# Tuning a nanobody against a Rhodococcus flavin binding monooxygenase

The target is a flavin binding monooxygenase from Rhodococcus: MPEPESDHPAHDAGYRGPADITVHDEHATVDVQLSGRFDPLRGRHVWRGRLRDLSGSLPGVDLAPGTEVTIVVPGSDEPALARITEIDLWGSHMVDGISRPPYGERPA

The starting nanobody, numbered sequentially, is: QLQLVESGGGLVQAGGSMRLSCAASRNIVNYVVGWHRQAPGKQRELVAKIYRTSTYYADSVKGRFTISRDNTKNTVYLQMNSLKVEDTAVYYCAAISREEVVMYWGQGTQVTVSS

Predicted complex (target, then binder):
Amino acid sequence: MPEPESDHPAHDAGYRGPADITVHDEHATVDVQLSGRFDPLRGRHVWRGRLRDLSGSLPGVDLAPGTEVTIVVPGSDEPALARITEIDLWGSHMVDGISRPPYGERPA
Amino acid sequence: QLQLVESGGGLVQAGGSMRLSCAASRNIVNYVVGWHRQAPGKQRELVAKIYRTSTYYADSVKGRFTISRDNTKNTVYLQMNSLKVEDTAVYYCAAISREEVVMYWGQGTQVTVSS
């Protein structure tokens, strides 16, 4: 009998706004929606995102599922790595985070 | 959070018609709602989608299938006419708003078209 655990970490505040996307050495700025939560099984923060109009901003670039992308948000110098998983009904590319998220607190 | 429940599937003779329903647990005016299908051994494919009054159909179903919505019932329909054996699949309802990072899926309803 599966039961959800009530002590799972809360969702973070995430990030909504423009971000610089790099794929196969091509660069574009698109609107993104990013969010995450702490994953106790992995002992780390996991995050995912939604990248708007990536096909239109990177014409001819291979954006198939499995493709890795780099995401930089305003106010951060640390690029984040993510992988494209699918295209949603709005045509946005969904990604799963690989690195730490590109938003939130900056550890020393 | 958003729950989607498909209904209306079953067995139908080729050339026949069937209507699928996707009932949502809350208002879906600001959602794109789509029907996908997955035949045995094949990848899931988008069949049709609707956002407000805008519609899209896959080439394989154009002219035979019609997607519509009833906002008073929070329900989206797929009217399937002139059914072919190759339309046999599990049909899934999906929805996502501009605001969310998660696409919601129903459990699916089986459509079987016999020759």

All structures and binding outcomes here are computed predictions, not measurements.

## I96Q

In the binder's CDR3 loop, I96 rests against target R50, D88, L89 and W90. What happens with a polar glutamine there?

The modelled interface improves greatly, and I96Q is carried forward. Q96 stops packing on R50 but keeps the other three, adding hydrogen bonds to D88 and the L89 backbone. Its amide probably satisfies polar groups that isoleucine can only cover.

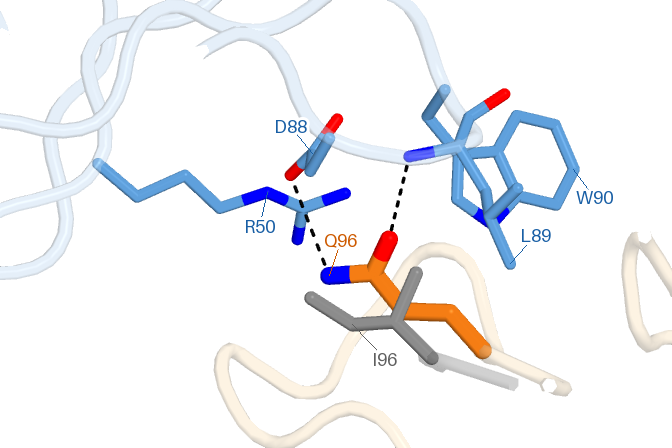
I96Q, with the old side chain gray, the new one orange, and target R50, D88, L89 and W90 blue. Each close-up shows one of several predicted models, with close polar atoms joined by dashes; some don't hold up in repeat predictions, and the text doesn't count them.

## A95L

Binder A95 only grazes target L89. How does a larger leucine fare?

It ranks far worse than the best design so far. No reliable pose emerges, so crowding is only a plausible explanation.

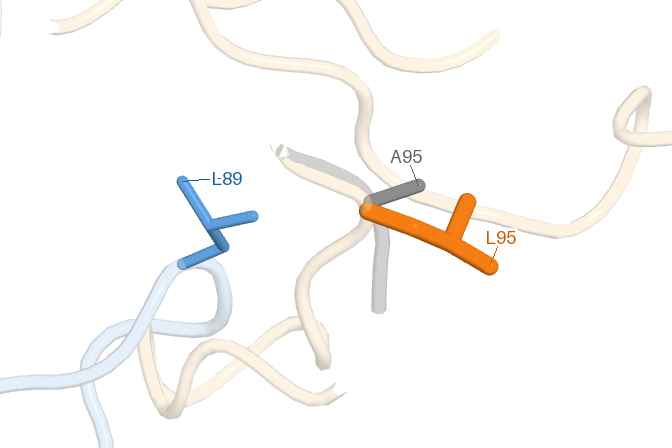
A95L overlaid on the earlier pose, beside target L89.

## S97E + R98T

Binder S97 makes a backbone hydrogen bond to target W90, while R98 bonds likewise to target R50 and R52 and leans on W90. What if they become glutamate and threonine?

Predicted binding is sharply reduced, with no dependable pose. Making the loop more negative near the target's arginines is apparently not enough.

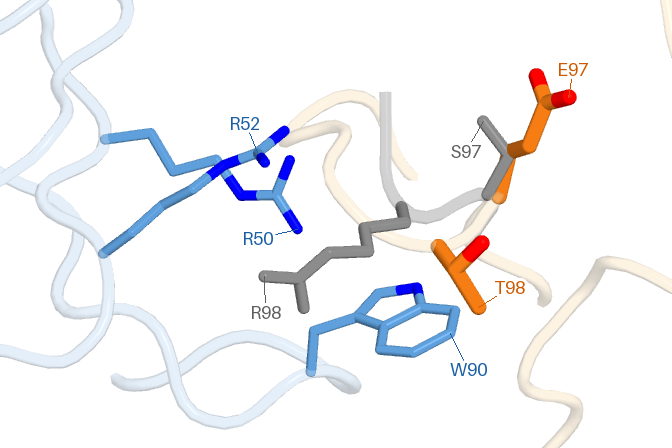
S97E + R98T overlaid on the earlier pose, with target R50, R52 and W90.

## V32F + G34M + Y51I + E99L

Binder V32, G34 and Y51 lie around target L89 and W90, and E99 makes backbone bonds to target R16 and Q33. Do four hydrophobic replacements suit this surface?

The mutant ranks far worse and cannot be placed confidently. Extra bulk in CDR1 may crowd L89, though no single mutation can be blamed.

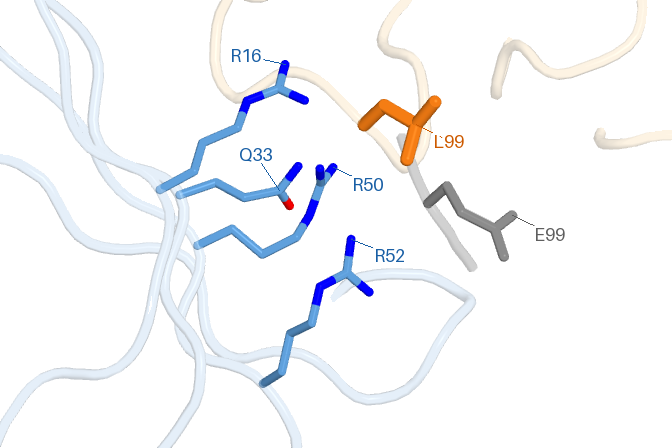
E99L with target R16, Q33, R50 and R52.

## V32K + S54T + Q96D + R98E

Binder V32 touches target L89 and W90, Q96 bonds to target D88, R98 sits near target R52, and S54 has no steady contact. What does rearranging the charges do?

Predicted affinity is lower. D96 and E98 form salt bridges with target R50 and R52 respectively, and K32 bonds to the L89 backbone. However, D96 puts a negative charge beside D88 in place of a hydrogen bond, which may outweigh those gains.

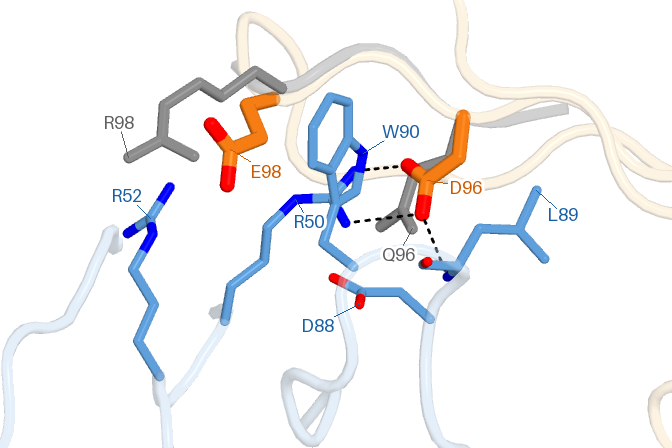
Q96D + R98E with target R50, R52, D88, L89 and W90, the old binder overlaid on the new pose.

## K49M + Q96V + S97T + E99Y

Binder K49 and Q96 both hydrogen-bond to the target's L89 backbone, while S97 bonds to target W90 and E99 to R16 and Q33. Can less polar residues take over?

The modelled interface deteriorates severely, leaving the pose uncertain. Methionine and valine side chains cannot donate those bonds to L89, which probably contributes.

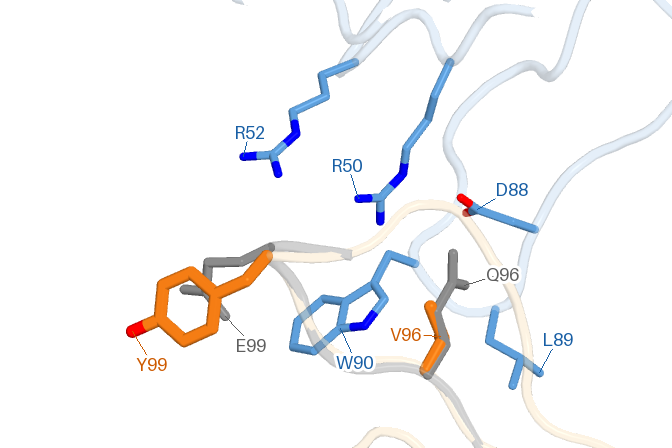
Q96V + E99Y overlaid on the earlier pose, with target R50, R52, D88, L89 and W90.

## G34I + S97M + R98W + E99W

Binder G34 brushes target L89, and residues 97 to 99 make backbone bonds to target W90, R50, R52, R16 and Q33. How do bulky hydrophobic side chains behave here?

They are predicted to diminish binding greatly. No trustworthy pose results, perhaps because the bulk disturbs the loop's fit.

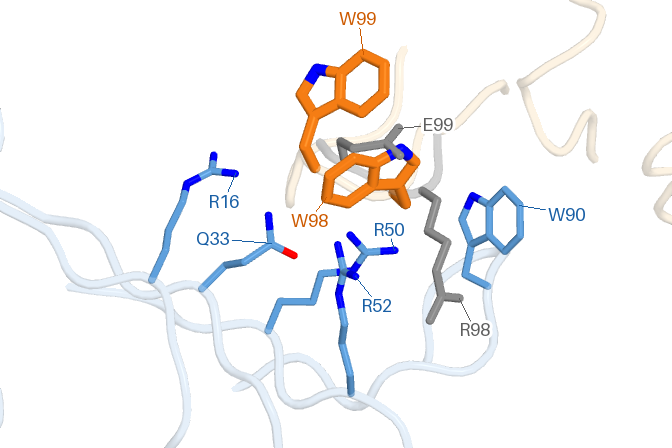
R98W + E99W overlaid on the earlier pose, with target R16, Q33, R50, R52 and W90.

## M103H

Binder M103 lies against target D88 and L89. What does histidine do in its place?

Predicted affinity is much lower. H103 touches the same two residues, so the contacts do not explain the drop.

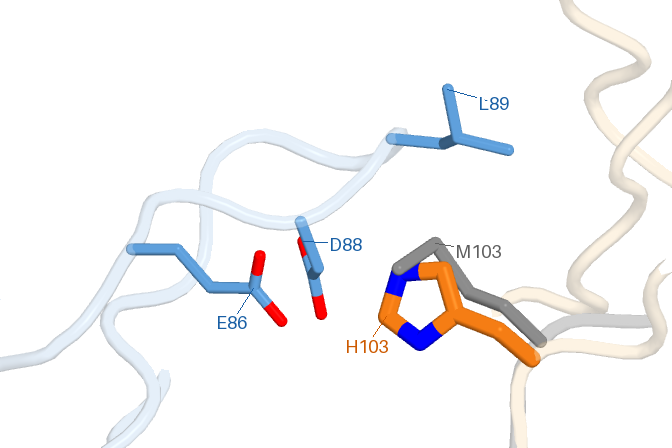
M103H with target E86, D88 and L89.

## G34Q + K49V + R98E + E99D

Binder G34 and K49 adjoin target L89, R98 bonds to target R50 and R52, and E99 to target R16 and Q33. What follows from changing all four?

The mutant ranks far worse, without a credible pose. Valine cannot make lysine's hydrogen bond and glutamine may not fit at 34, but their effects cannot be separated.

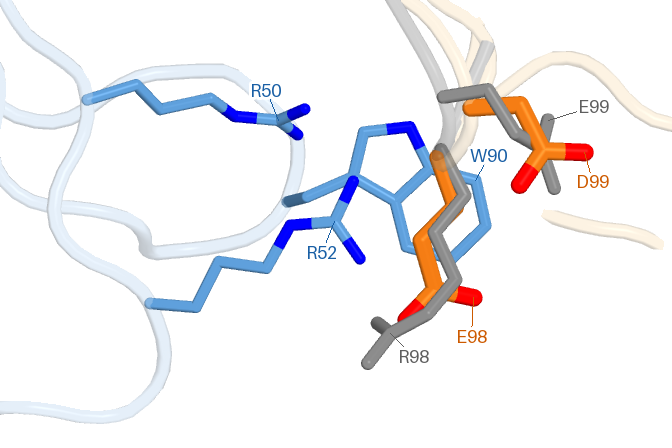
R98E + E99D overlaid on the earlier pose, with target R50, R52 and W90.

## Y51L + V101Y

Binder Y51 packs against target W90, and V101 against target Q33 and R50. What if the first loses an aromatic ring and the second gains one?

Predicted binding is reduced. L51 still touches W90, and Y101 reaches target S35, R48, R50 and M94. Despite that wider reach, tyrosine may fit awkwardly, or the ring at 51 may be missed.

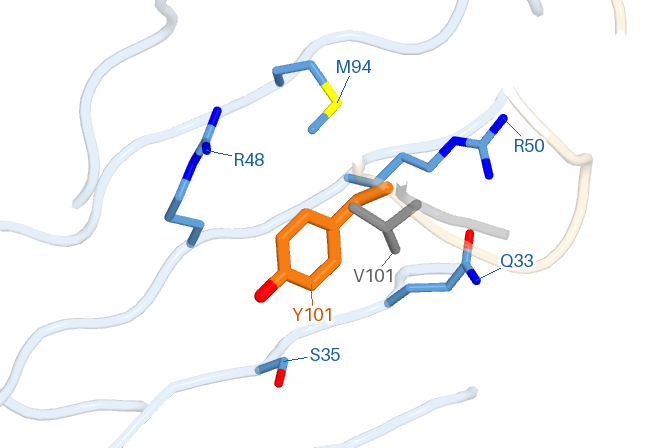
V101Y with target Q33, S35, R48, R50 and M94.

## M103W

How does tryptophan compare with binder M103 against target D88 and L89?

The modelled interface deteriorates markedly. W103 keeps both contacts, but binder K49 stops packing on L89 and V101 leaves target R50. Together with the histidine result, this suggests that the site prefers a flexible chain to a rigid ring.

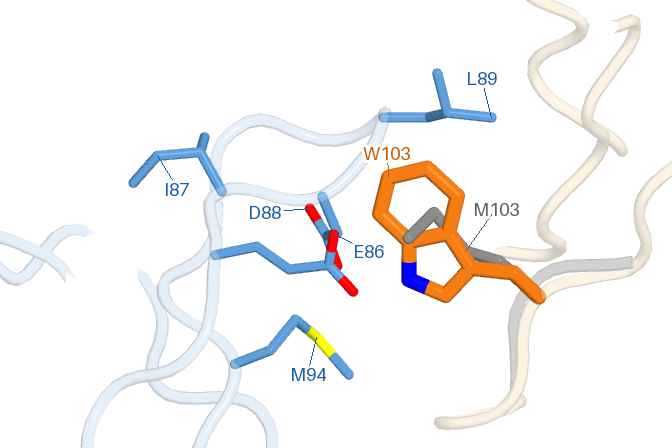
M103W with target E86, I87, D88, L89 and M94, the old binder overlaid on the new pose.

## Q96I + V102P

Binder Q96 bonds to target D88, L89 and W90, whereas V102 has no lasting contact. What comes of restoring isoleucine and adding proline?

Predicted affinity is far lower, and the pose is unresolved. The reversion removes the amide that helped earlier, and proline may also distort the loop.

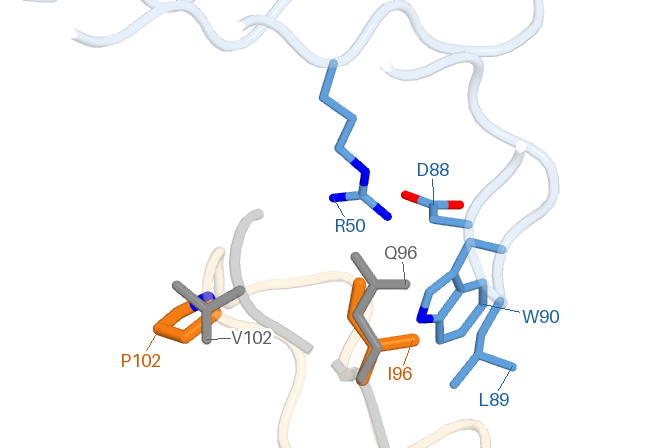
Q96I + V102P overlaid on the earlier pose, with target R50, D88, L89 and W90.

## Y51T + Q96K

Binder Y51 touches target W90, and Q96 bonds to the acidic target D88. Do threonine and lysine suit these partners?

The pair ranks far worse and yields no reliable placement. Lysine might be repelled by nearby target R50, while threonine offers W90 less surface.

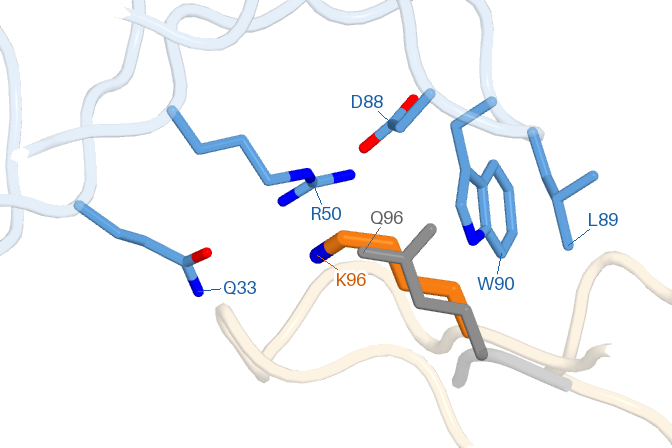
Q96K with target Q33, R50, D88, L89 and W90.

## R98E + V101L

Binder R98 touches target W90 close to target R52, and V101 meets target Q33 and R50. What do a charge reversal and a slightly longer side chain bring?

Predicted binding is improved, and both mutations join I96Q in the best design so far. E98 keeps the backbone bonds and W90 contact, L101 spreads over target R48, G49, R50 and M94, and binder E99 gains a salt bridge to target R16. Relief of charge repulsion and fuller packing could each contribute.

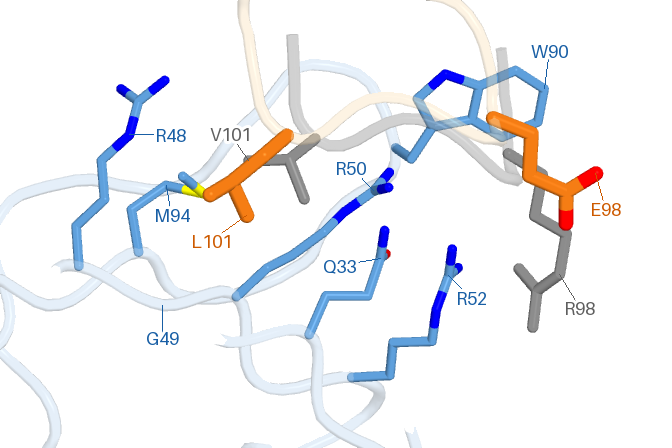
R98E + V101L with target Q33, R48, G49, R50, R52, W90 and M94.

## Y51W + L101G

Binder Y51 meets target W90, and L101 covers target R48, G49, R50 and M94. What if one grows while the other loses its side chain?

Predicted binding is greatly reduced. W51 still contacts W90, but G101 only skims target Q33 and R50, and CDR3 loses bonds to target W90, R52 and R16. Leucine may brace the loop, although tryptophan could share the blame.

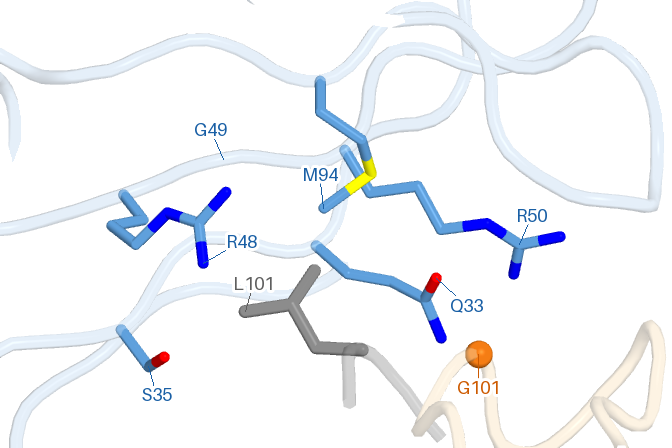
L101G with target Q33, S35, R48, G49, R50 and M94.

## Q96R + S97D + E98R + M103L

Binder Q96 and M103 contact target D88 and L89, S97 bonds to target W90, and E98 to target R50 and R52. How does this new combination fare?

It ranks far worse, with no convincing pose. Two added arginines near the target's own probably cause repulsion, and the glutamine amide is gone.

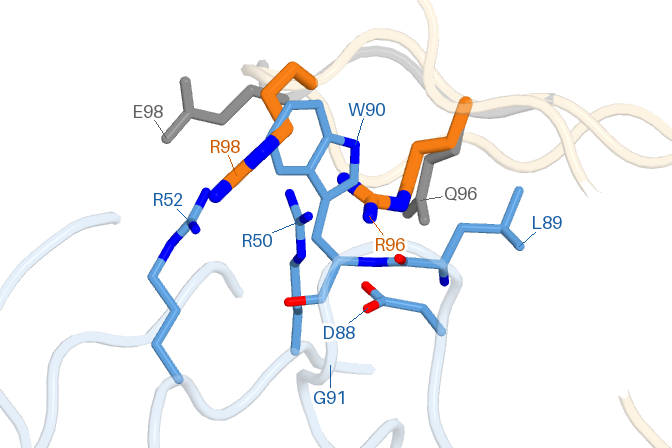
Q96R + E98R overlaid on the earlier pose, with target R50, R52, D88, L89, W90 and G91.

## V32A + R52G + S97K + V102G

Binder V32 touches target L89 and W90, and S97 bonds to W90, while the binder's own R52 and V102 make no steady contact. What do three smaller residues and a lysine do?

They are predicted to boost binding, and all four are kept. A32 and K97 preserve the earlier contacts, and G102 grazes target R48. Binder L101 gains target Q33, while E99 loses its salt bridge. These small shifts do not clearly explain the gain.

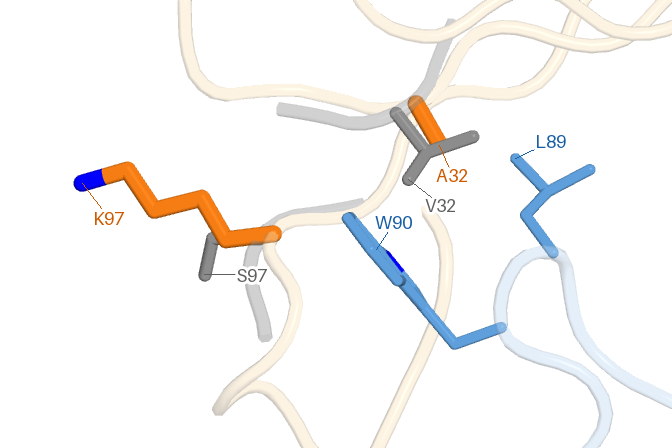
V32A + S97K with target L89 and W90.

## Y51W + Q96Y

Binder Y51 and Q96 both touch target W90, and Q96 also bonds to target D88 and L89. What is the effect of larger aromatics?

Predicted affinity is much lower, and the pose is uncertain. Tyrosine probably cannot reproduce glutamine's hydrogen bonds in the same space, though W51 may also matter.

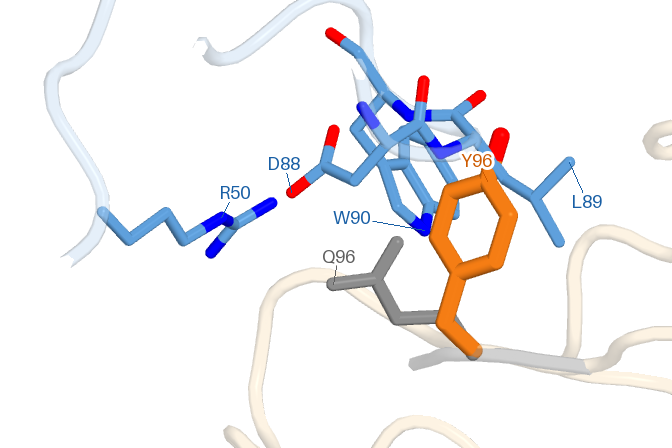
Q96Y overlaid on the earlier pose, with target R50, D88, L89 and W90.

## What this target wants from a binder

The best design overall carries V32A + R52G + I96Q + S97K + R98E + V101L + V102G. It ranks far better than the start, with a confidently modelled interface.

Its sequence is: QLQLVESGGGLVQAGGSMRLSCAASRNIVNYAVGWHRQAPGKQRELVAKIYGTSTYYADSVKGRFTISRDNTKNTVYLQMNSLKVEDTAVYYCAAQKEEELGMYWGQGTQVTVSS

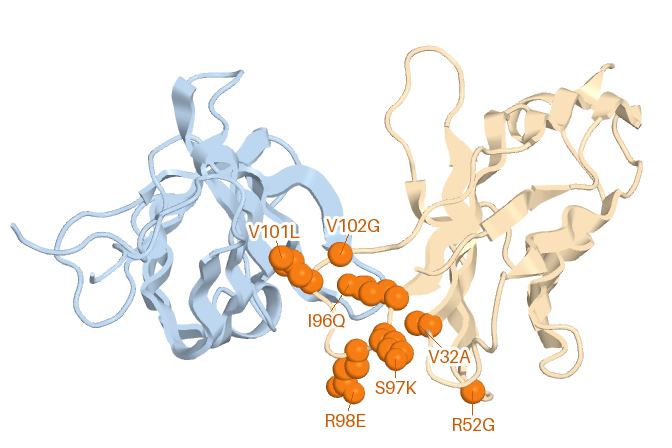
The final complex, with the target pale blue, the binder pale orange and the mutated side chains as orange spheres.

The predictions favor a binder that surrounds target L89 and W90 while satisfying the polar groups beside them. Glutamine at binder position 96 has the clearest support. Around it sit a small residue at 32, the hydrogen-bonding K49, the aromatic Y51 and the flexible M103, while framework R44 forms a salt bridge with target E86.

Binder residues 97 to 100 attach mainly through backbone hydrogen bonds. Facing the target's arginine-rich patch, glutamate at 98 and leucine at 101 are favored as a pair.

The predictions argue against leucine at 95 and rings at 103. Less directly, since these come only in combinations, they disfavor enlarging G34, replacing K49, Y51, Q96 or E99, and stripping the side chain from position 101.